# Side-chain replacements in a nanobody against EspC

The starting design is a 125-residue nanobody modelled against EspC, a bacterial virulence factor associated with type VII secretion.

Starting nanobody: EVQLVESGGGLVQPGGSLRLSCAASRFSISRAGMDWVRQAPGKGLEWVSEILPGSGSTKYPDSVKGRFTISRDNAKNTLYLQMNSLRPEDTAVYYCAAIDYLPLIDLDIPIDFYRGQGTLVTVSS

EspC target: MGLFKKARDAAQQGMVHVHGAGPIDPAAFGGPSTRSVAADDPIWAPINGISLQDYAALARDAQARGVTDEAGMIALGSERGWDPADTKAALDGWVQRMGQSMAVGQQFRTLLGY

In silico complex, binder last:
């Protein structure tokens, strides 16, 4: 049943635009791309079941509790039932995606309420 | 609204010097990665220089190394590019650029990219 997107999903999906995008793309010199990203792009897929929204909630919790290191972030993930190795992979993977695409970073900022 | 405004471009003879400035407003350059990039007529973008936050470490491609110097004045919130021994192939529009990181949490997450409108440097006899 997951072999292709349903018509409802296709009709609701669009492009995620990067605020402030212009003719100079930082990807040309190793920075994150400012290109728009389709809302159904694989870059949005959860990592080990941990979505960008989940990561943002974890980061807000860490900030509120004064957690400042990776071990503490993983411990907060364990309170949510996440395996420590899965959590570490998700943290690393989301940061890597943000380094590739400014769209991901800007969505993360929005989810943080910033 | 964040603005980066380049200035200091103009016509200069080969072997001459120019100093480009990039004044930032509503954005502190001290915590950002700051870059100069250029685009020669009919060509793609070429990276020219970078200064890192904190340490202030600088980097240059071989094409400009030893001739160009990037620096910043945090008190004036201004980035500079000193260009010496200019050559005709340095003719380009020069842009300053900044990648800003999320200020509310201790993570290095690039969330904004700023660039100016550019300043034209013409190196010609």
């Amino acid at each position: 049943m997951g072999l292709f997107k349903k018509a409802r999903d296709a009709a609701q999906q669009g492009m995620v635009h990067v605020h402030g995008a212009g003719p100079i793309d930082p990807a040309a010199f190793g920075g994150p791309s400012t290109r728009s990203v389709a809302a159904d792009d694989p870059i949005w897929a959860p990592i080990n079941g941990i979505s960008l929204q989940d990561y943002a909630a974890l980061a807000r919790d860490a900030q509120a509790r004064g957690v400042t290191d990776e071990a503490g972030m993983i411990a907060l993930g364990s309170e949510r039932g996440w395996d420590p190795a899965d959590t570490k992979a998700a943290l690393d993977g989301w940061v890597q995606r943000m380094g590739q695409s400014m769209a991901v970073g800007q969505q993360f900022r929005t989810l943080l309420g910033y | 609204e964040v603005q980066l405004v380049e200035s200091g471009g103009g016509l200069v003879q080969p072997g001459g010097s120019l100093r480009l400035s990039c004044a930032a407003s509503r954005f502190s350059i001290s915590r950002a990665g700051m870059d100069w990039v250029r685009q020669a007529p009919g060509k793609g973008l070429e990276w020219v220089s970078e200064i890192l936050p904190g340490s202030g470490s600088t980097k240059y491609p071989d094409s400009v190394k030893g001739r160009f110097t990037i620096s910043r004045d945090n008190a004036k919130n201004t980035l500079y590019l000193q260009m010496n021994s200019l050559r005709p192939e340095d003719t380009a529009v020069y842009y300053c650029a900044a990648i800003d990181y999320l200020p509310l949490i201790d993570l290095d997450i690039p969330i904004d990219f700023y660039r100016g409108q550019g300043t034209l440097v013409t190196v010609s006899s």

The binder's CDR3 loop lies across target helices bearing Gln63, Met98, Gln106, Phe108 and Arg109. Its framework also takes part: Val37 and Trp47 meet target Phe29, while Leu45, Tyr95 and Arg115 meet target Ile24. Numbering runs sequentially along each chain, without an antibody scheme.

Every statement about binding here comes from a prediction, and the structures too are computed rather than measured. Each trial modifies the incumbent, the best design so far.

## 1. I109W

Q: Binder Ile109, in CDR3, rests against target Met98 and Phe108. What does tryptophan do here?

A: The modelled interaction gets weaker, and the start remains the incumbent. The variant has no reliable pose, so its contacts are unknown. The large ring may not fit.

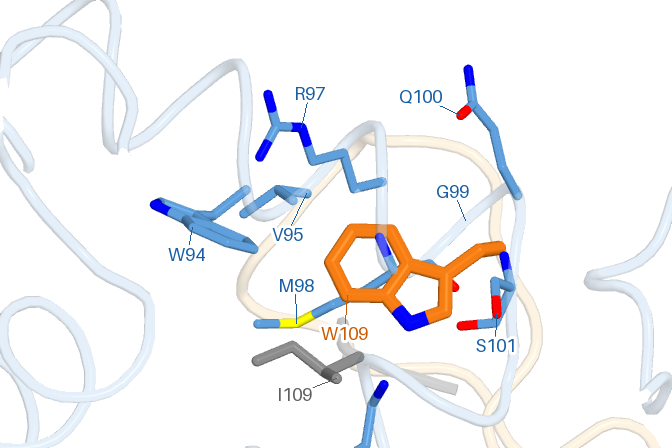
I109W laid onto the earlier pose, with the old side chain gray, the new one orange, and target residues including Val95, Met98 and Gly105 blue. The close-ups each come from a single predicted structure, whose polar contacts are dashed; the description keeps to bonds found in a majority of the models.

## 2. I109M

Q: How does flexible methionine fare in place of binder Ile109, beside target Met98 and Phe108?

A: Predicted affinity is lower, so isoleucine stays. The binder's placement is again uncertain. Hydrophobicity alone seems insufficient, and a compact, branched shape may matter.

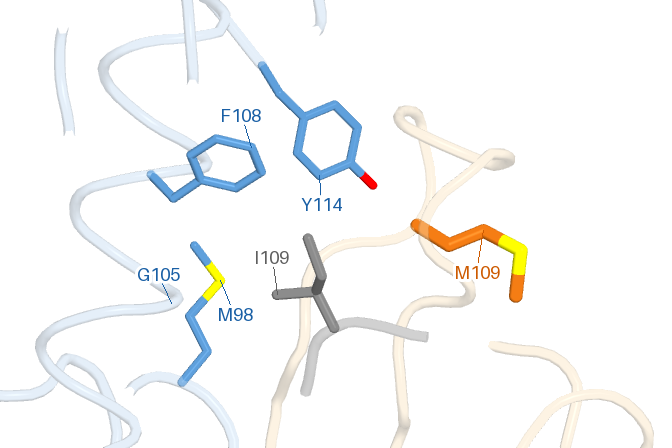
I109M laid onto the earlier pose, near target Met98, Gly105 and Phe108.

## 3. I111V

Q: Binder Ile111, in CDR3, touches target Arg109 and hydrogen-bonds through its backbone to target Gln106. What follows from shortening it to valine?

A: Predicted affinity increases greatly, and I111V is carried forward. Valine keeps both interactions while the pose shifts. Binder Leu104 trades target Tyr114 for Ala59 and Phe108, binder Ile105 gains target Thr68, and binder Leu102 leaves target Phe108. The smaller side chain probably lets the loop settle differently.

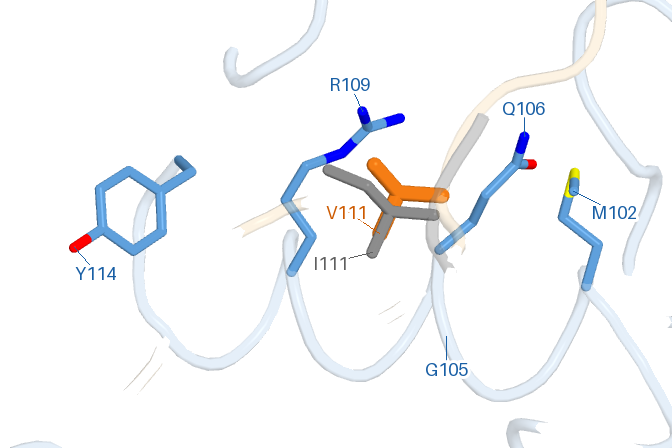
I111V beside target Gly105, Gln106 and Arg109.

## 4. F113A

Q: Binder Phe113, late in CDR3, lies against target Ile24, Pro26 and Met102. What happens with alanine?

A: The modelled interaction gets much weaker, and the replacement is dropped. Alanine reaches only target Met102, the pose moves, and binder Leu104 loses target Ala59 and Gln63. The ring likely anchors the loop on this nonpolar patch.

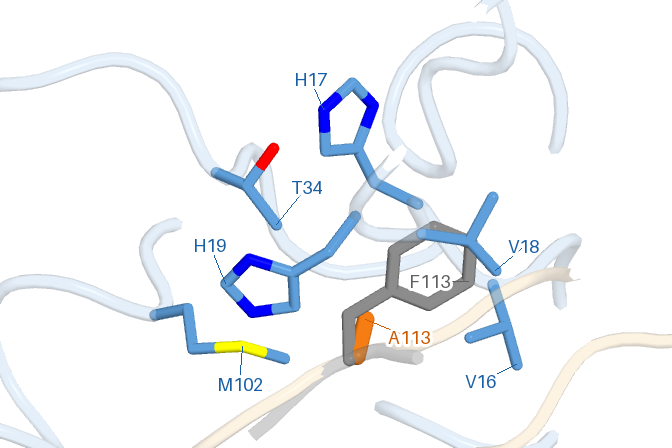
F113A, with the old binder laid onto the new pose, near target His19, Thr34 and Met102.

## 5. L104I

Q: Binder Leu104, in CDR3, contacts target Ala59, Gln63, Phe108 and Leu112. Does its isomer isoleucine behave differently?

A: Yes, predicted affinity is higher, and L104I joins the incumbent. Isoleucine retains only target Gln63 and Leu112, so the contacts do not explain the gain.

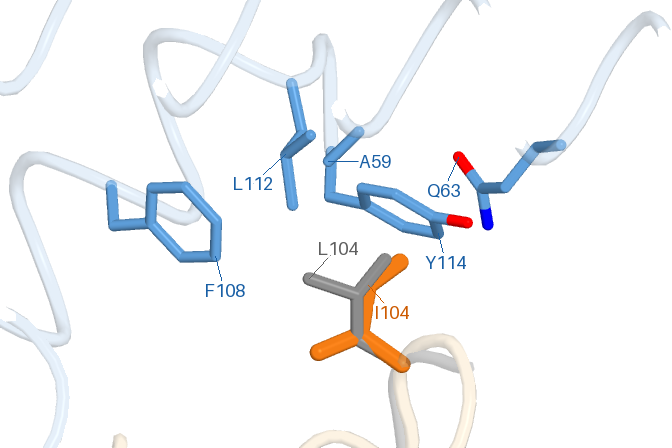
L104I among target Ala59, Gln63, Phe108 and Leu112.

## 6. L107I

Q: Binder Leu107, in CDR3, sits against target Val95. What does isoleucine do at this position?

A: The replacement is expected to help, and it is kept. Ile107 only grazes target Tyr55 and Val95, while binder Ile104 exchanges target Gln63 for Tyr114. Branching nearer the backbone may favor a useful loop shape.

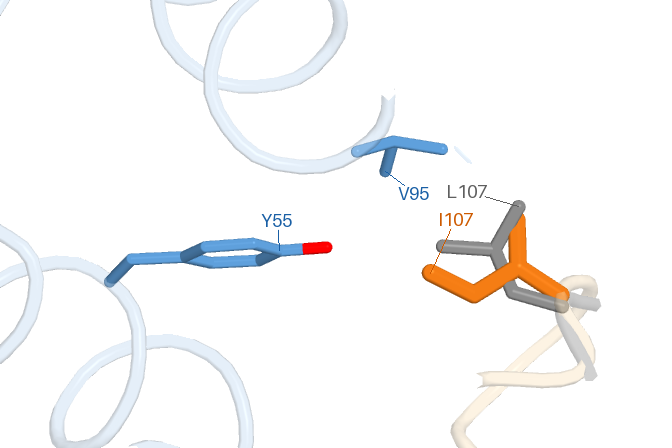
L107I beside target Tyr55 and Val95.

## 7. I104P and D112G

Q: In CDR3, binder Ile104 touches target Phe108, Leu112 and Tyr114, and binder Asp112 forms a salt bridge with target Arg109. What if they become proline and glycine, respectively?

A: Predicted affinity decreases sharply, and neither is kept. No dependable pose emerges. Proline restricts the backbone, while glycine loosens it and removes the charge, so either could be responsible.

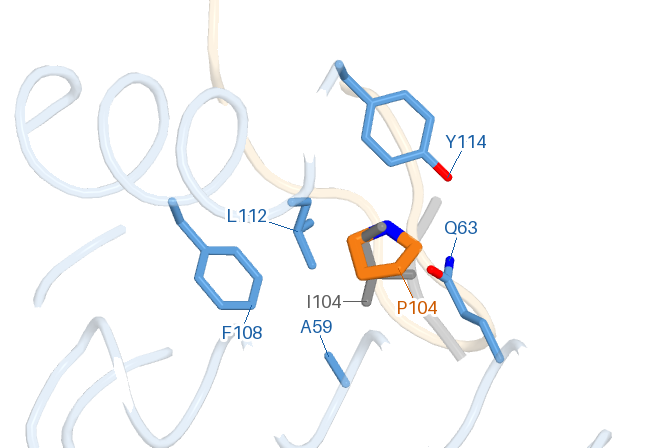
I104P laid onto the earlier pose, near target Phe108, Leu112 and Tyr114.

## 8. D106I and F113L

Q: Binder Asp106, in CDR3, touches target Asp69 and hydrogen-bonds to the target's Glu70 backbone. Binder Phe113 now contacts target Ile24, Pro26, Phe29, Thr34 and Met102. How do isoleucine at 106 and leucine at 113 fare?

A: Together they are expected to hurt, so the incumbent stands. Ile106 meets target Asp69, Glu70 and Met73 without the hydrogen bond. Leu113 loses target Ile24 and Phe29 but gains Val18 and a backbone hydrogen bond with His19. Losing either the polar group or the ring could account for the result.

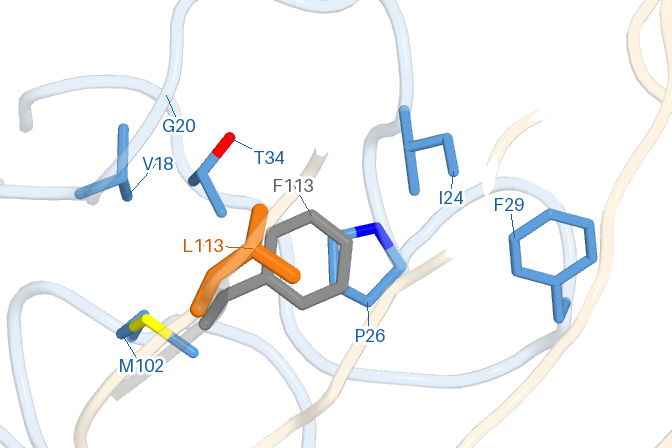
F113L among target Val18, Ile24, Pro26, Phe29 and Met102.

## 9. G33R

Q: Binder Gly33, in CDR1, has no consistent contact with the target. What does arginine change?

A: Predicted affinity is about the same, and the incumbent stays. Arg33 leans on target Phe29 and hydrogen-bonds to its backbone, while binder Phe113, Tyr114 and Arg115 pick up target His19. Added contacts need not bring a net gain.

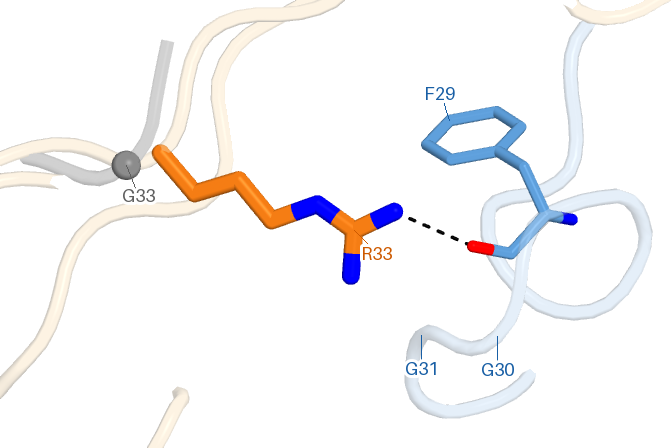
G33R beside target Phe29, Gly30 and Gly31.

## 10. I105G

Q: Binder Ile105, in CDR3, sits among target Ala62, Gln63, Thr68, Asp69 and Met73. What is the effect of glycine?

A: The modelled interaction gets weaker, so Ile105 remains. Glycine merely brushes target Thr68, binder Ile104 loses target Tyr114, and binder Asp106 loses target Asp69 and Glu70. Isoleucine probably both fills this site and steadies its neighbors.

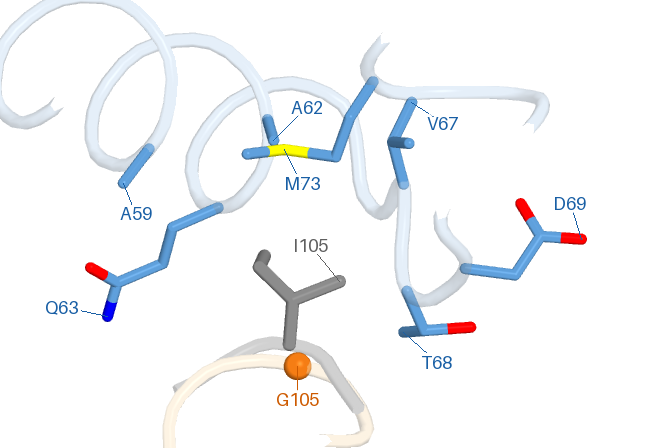
I105G among target Ala62, Gln63, Thr68, Asp69 and Met73.

## 11. V111D

Q: Binder Val111 lies against target Arg109, with its backbone bonded to target Gln106. How does negatively charged aspartate fare?

A: Predicted affinity is much lower, and valine stays. The variant cannot be placed reliably. Despite the nearby positive charge, the position seems to need nonpolar packing, and partly burying a carboxylate is costly.

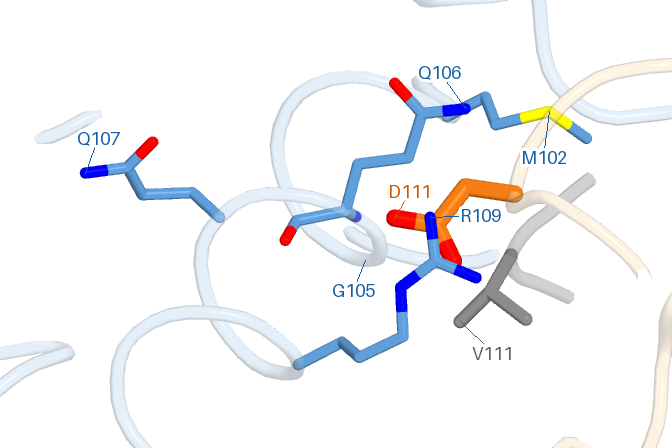
V111D laid onto the earlier pose, near target Gly105, Gln106 and Arg109.

## 12. V111Q

Q: What if neutral glutamine replaces binder Val111, next to target Gln106 and Arg109?

A: This is expected to hurt badly, and it is discarded. Gln111 preserves both interactions and adds a hydrogen bond to the target's Gly105 backbone. Some packing is gained elsewhere, although binder Phe113 loses target Phe29. The contacts hardly explain so large a drop, but a long polar side chain may suit this spot poorly.

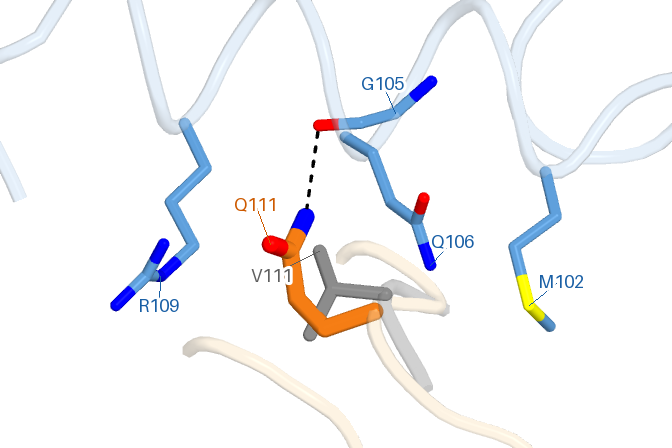
V111Q beside target Gly105, Gln106 and Arg109.

## 13. I109V

Q: Binder Ile109 still touches target Met98 and Phe108. What happens with valine?

A: The modelled interaction is essentially unchanged, and Ile109 is retained. Valine keeps both partners and adds target Gly105. Unlike tryptophan and methionine, it shares isoleucine's branch at the beta carbon, which may be what this site favors.

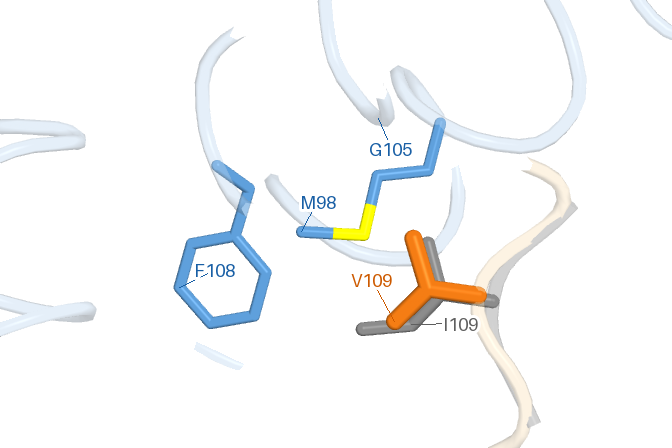
I109V beside target Met98, Gly105 and Phe108.

## 14. V111S

Q: How does small, polar serine compare with binder Val111 against target Gln106 and Arg109?

A: Predicted affinity decreases steeply, leaving the incumbent in place. There is no trustworthy pose to inspect. Taken with isoleucine, aspartate and glutamine, this suggests that the side chain should be both small and nonpolar.

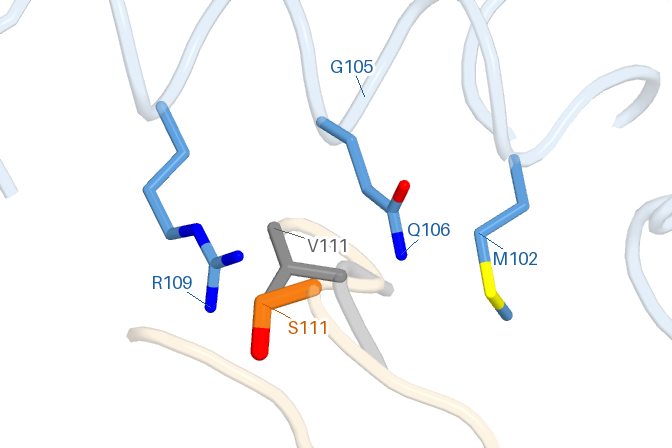
V111S near target Met102, Gln106 and Arg109.

## 15. G33R and D106N

Q: Binder Gly33 lacks a steady partner, and binder Asp106 contacts target Asp69 and the Glu70 backbone. What do arginine at 33 and asparagine at 106 do together?

A: The modelled interaction gets stronger, and both are carried forward. Arg33 hydrogen-bonds to the target's Phe29 backbone. Asn106 stays against target Asp69 but loses the bond to Glu70. Since G33R alone made little difference, D106N appears to matter, by itself or with Arg33. Removing a negative charge beside the target's acidic Asp69 and Glu70 plausibly eases repulsion while keeping the position polar.

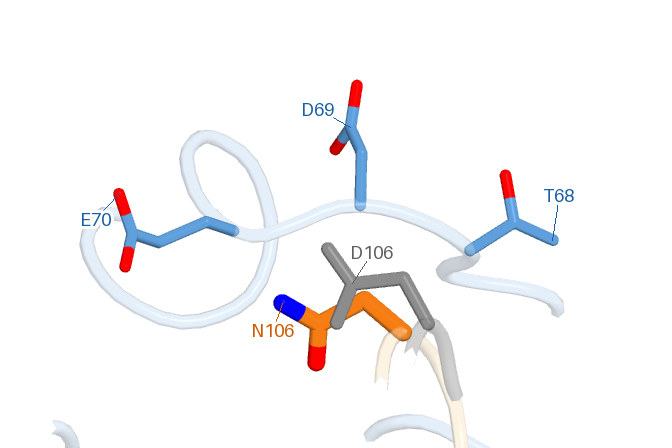
D106N beside target Thr68, Asp69 and Glu70.

## 16. I99L and F113S

Q: Binder Ile99, in CDR3, skims target Pro26, Gly31, Pro32 and Met102. Binder Phe113 covers target Ile24, Pro26, Phe29, Thr34 and Met102. What if they become leucine and serine, respectively?

A: Predicted affinity is far lower, and the pair is dropped. Leu99 meets target Pro32, and Ser113 keeps only target Pro26. Loss of the ring is a likely cause, given F113A, though neither replacement is isolated.

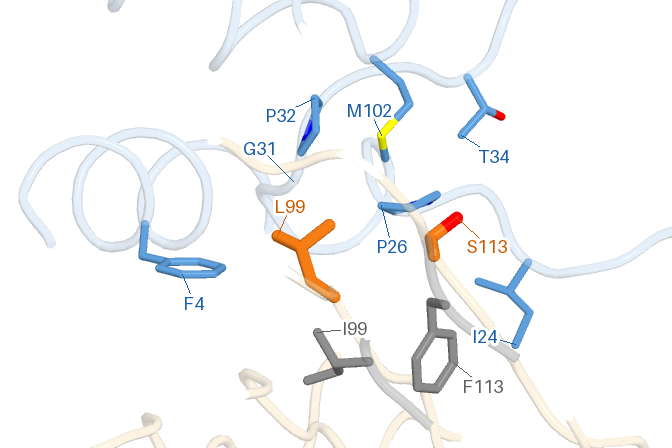
F113S and I99L among target Ile24, Pro26, Pro32 and Met102.

## 17. I99F

Q: What does phenylalanine do in place of binder Ile99, which lightly contacts target Pro26, Gly31, Pro32 and Met102?

A: Predicted affinity decreases, so Ile99 stays. The ring presses on target Pro26, Phe29, Gly31 and Pro32. However, binder Ile105 trades target Gln63 and Thr68 for Ala59, and binder Asn106 loses target Asp69. Bulk here may disturb the rest of the loop.

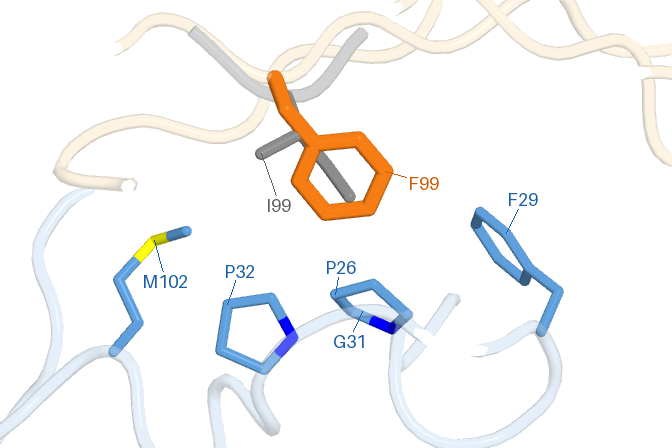
I99F among target Pro26, Phe29, Gly31 and Pro32.

## The final design and what EspC wants

The best design carries G33R, L104I, D106N, L107I and I111V, and its predicted affinity is much higher than that of the start.

Final nanobody: EVQLVESGGGLVQPGGSLRLSCAASRFSISRARMDWVRQAPGKGLEWVSEILPGSGSTKYPDSVKGRFTISRDNAKNTLYLQMNSLRPEDTAVYYCAAIDYLPIINIDIPVDFYRGQGTLVTVSS

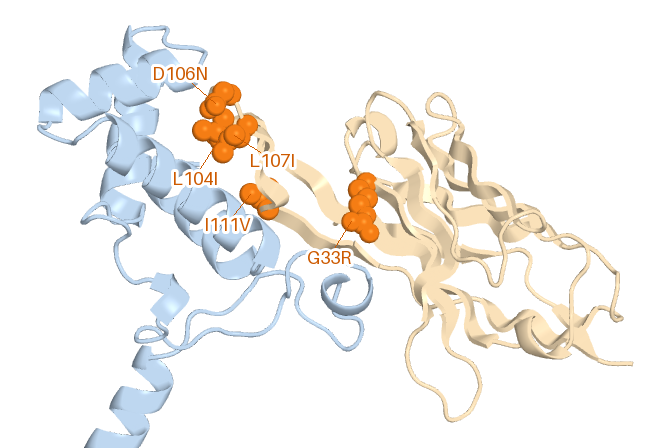
The final complex, with the target pale blue, the binder pale orange, and side chains that differ from the start as orange spheres.

The predictions favor a CDR3 rich in compact, beta-branched hydrophobic side chains. On the binder, that means valine at 111 against target Arg109, isoleucine or valine at 109 against target Met98 and Phe108, and isoleucine at 104, 105 and 107, near target Leu112, Met73 and Val95, respectively.

They also favor the binder's aromatic Phe113 on target Ile24, Pro26, Phe29 and Met102, and neutral Asn106 beside target Asp69, in company with binder Arg33. The framework contacts and the salt bridge from binder Asp112 persist, though neither is tested alone.

The replacements to avoid, by these predictions, are polar or larger residues at binder position 111, tryptophan or methionine at 109, glycine at 105, phenylalanine at 99, loss of the ring at 113, and proline at 104 combined with glycine at 112.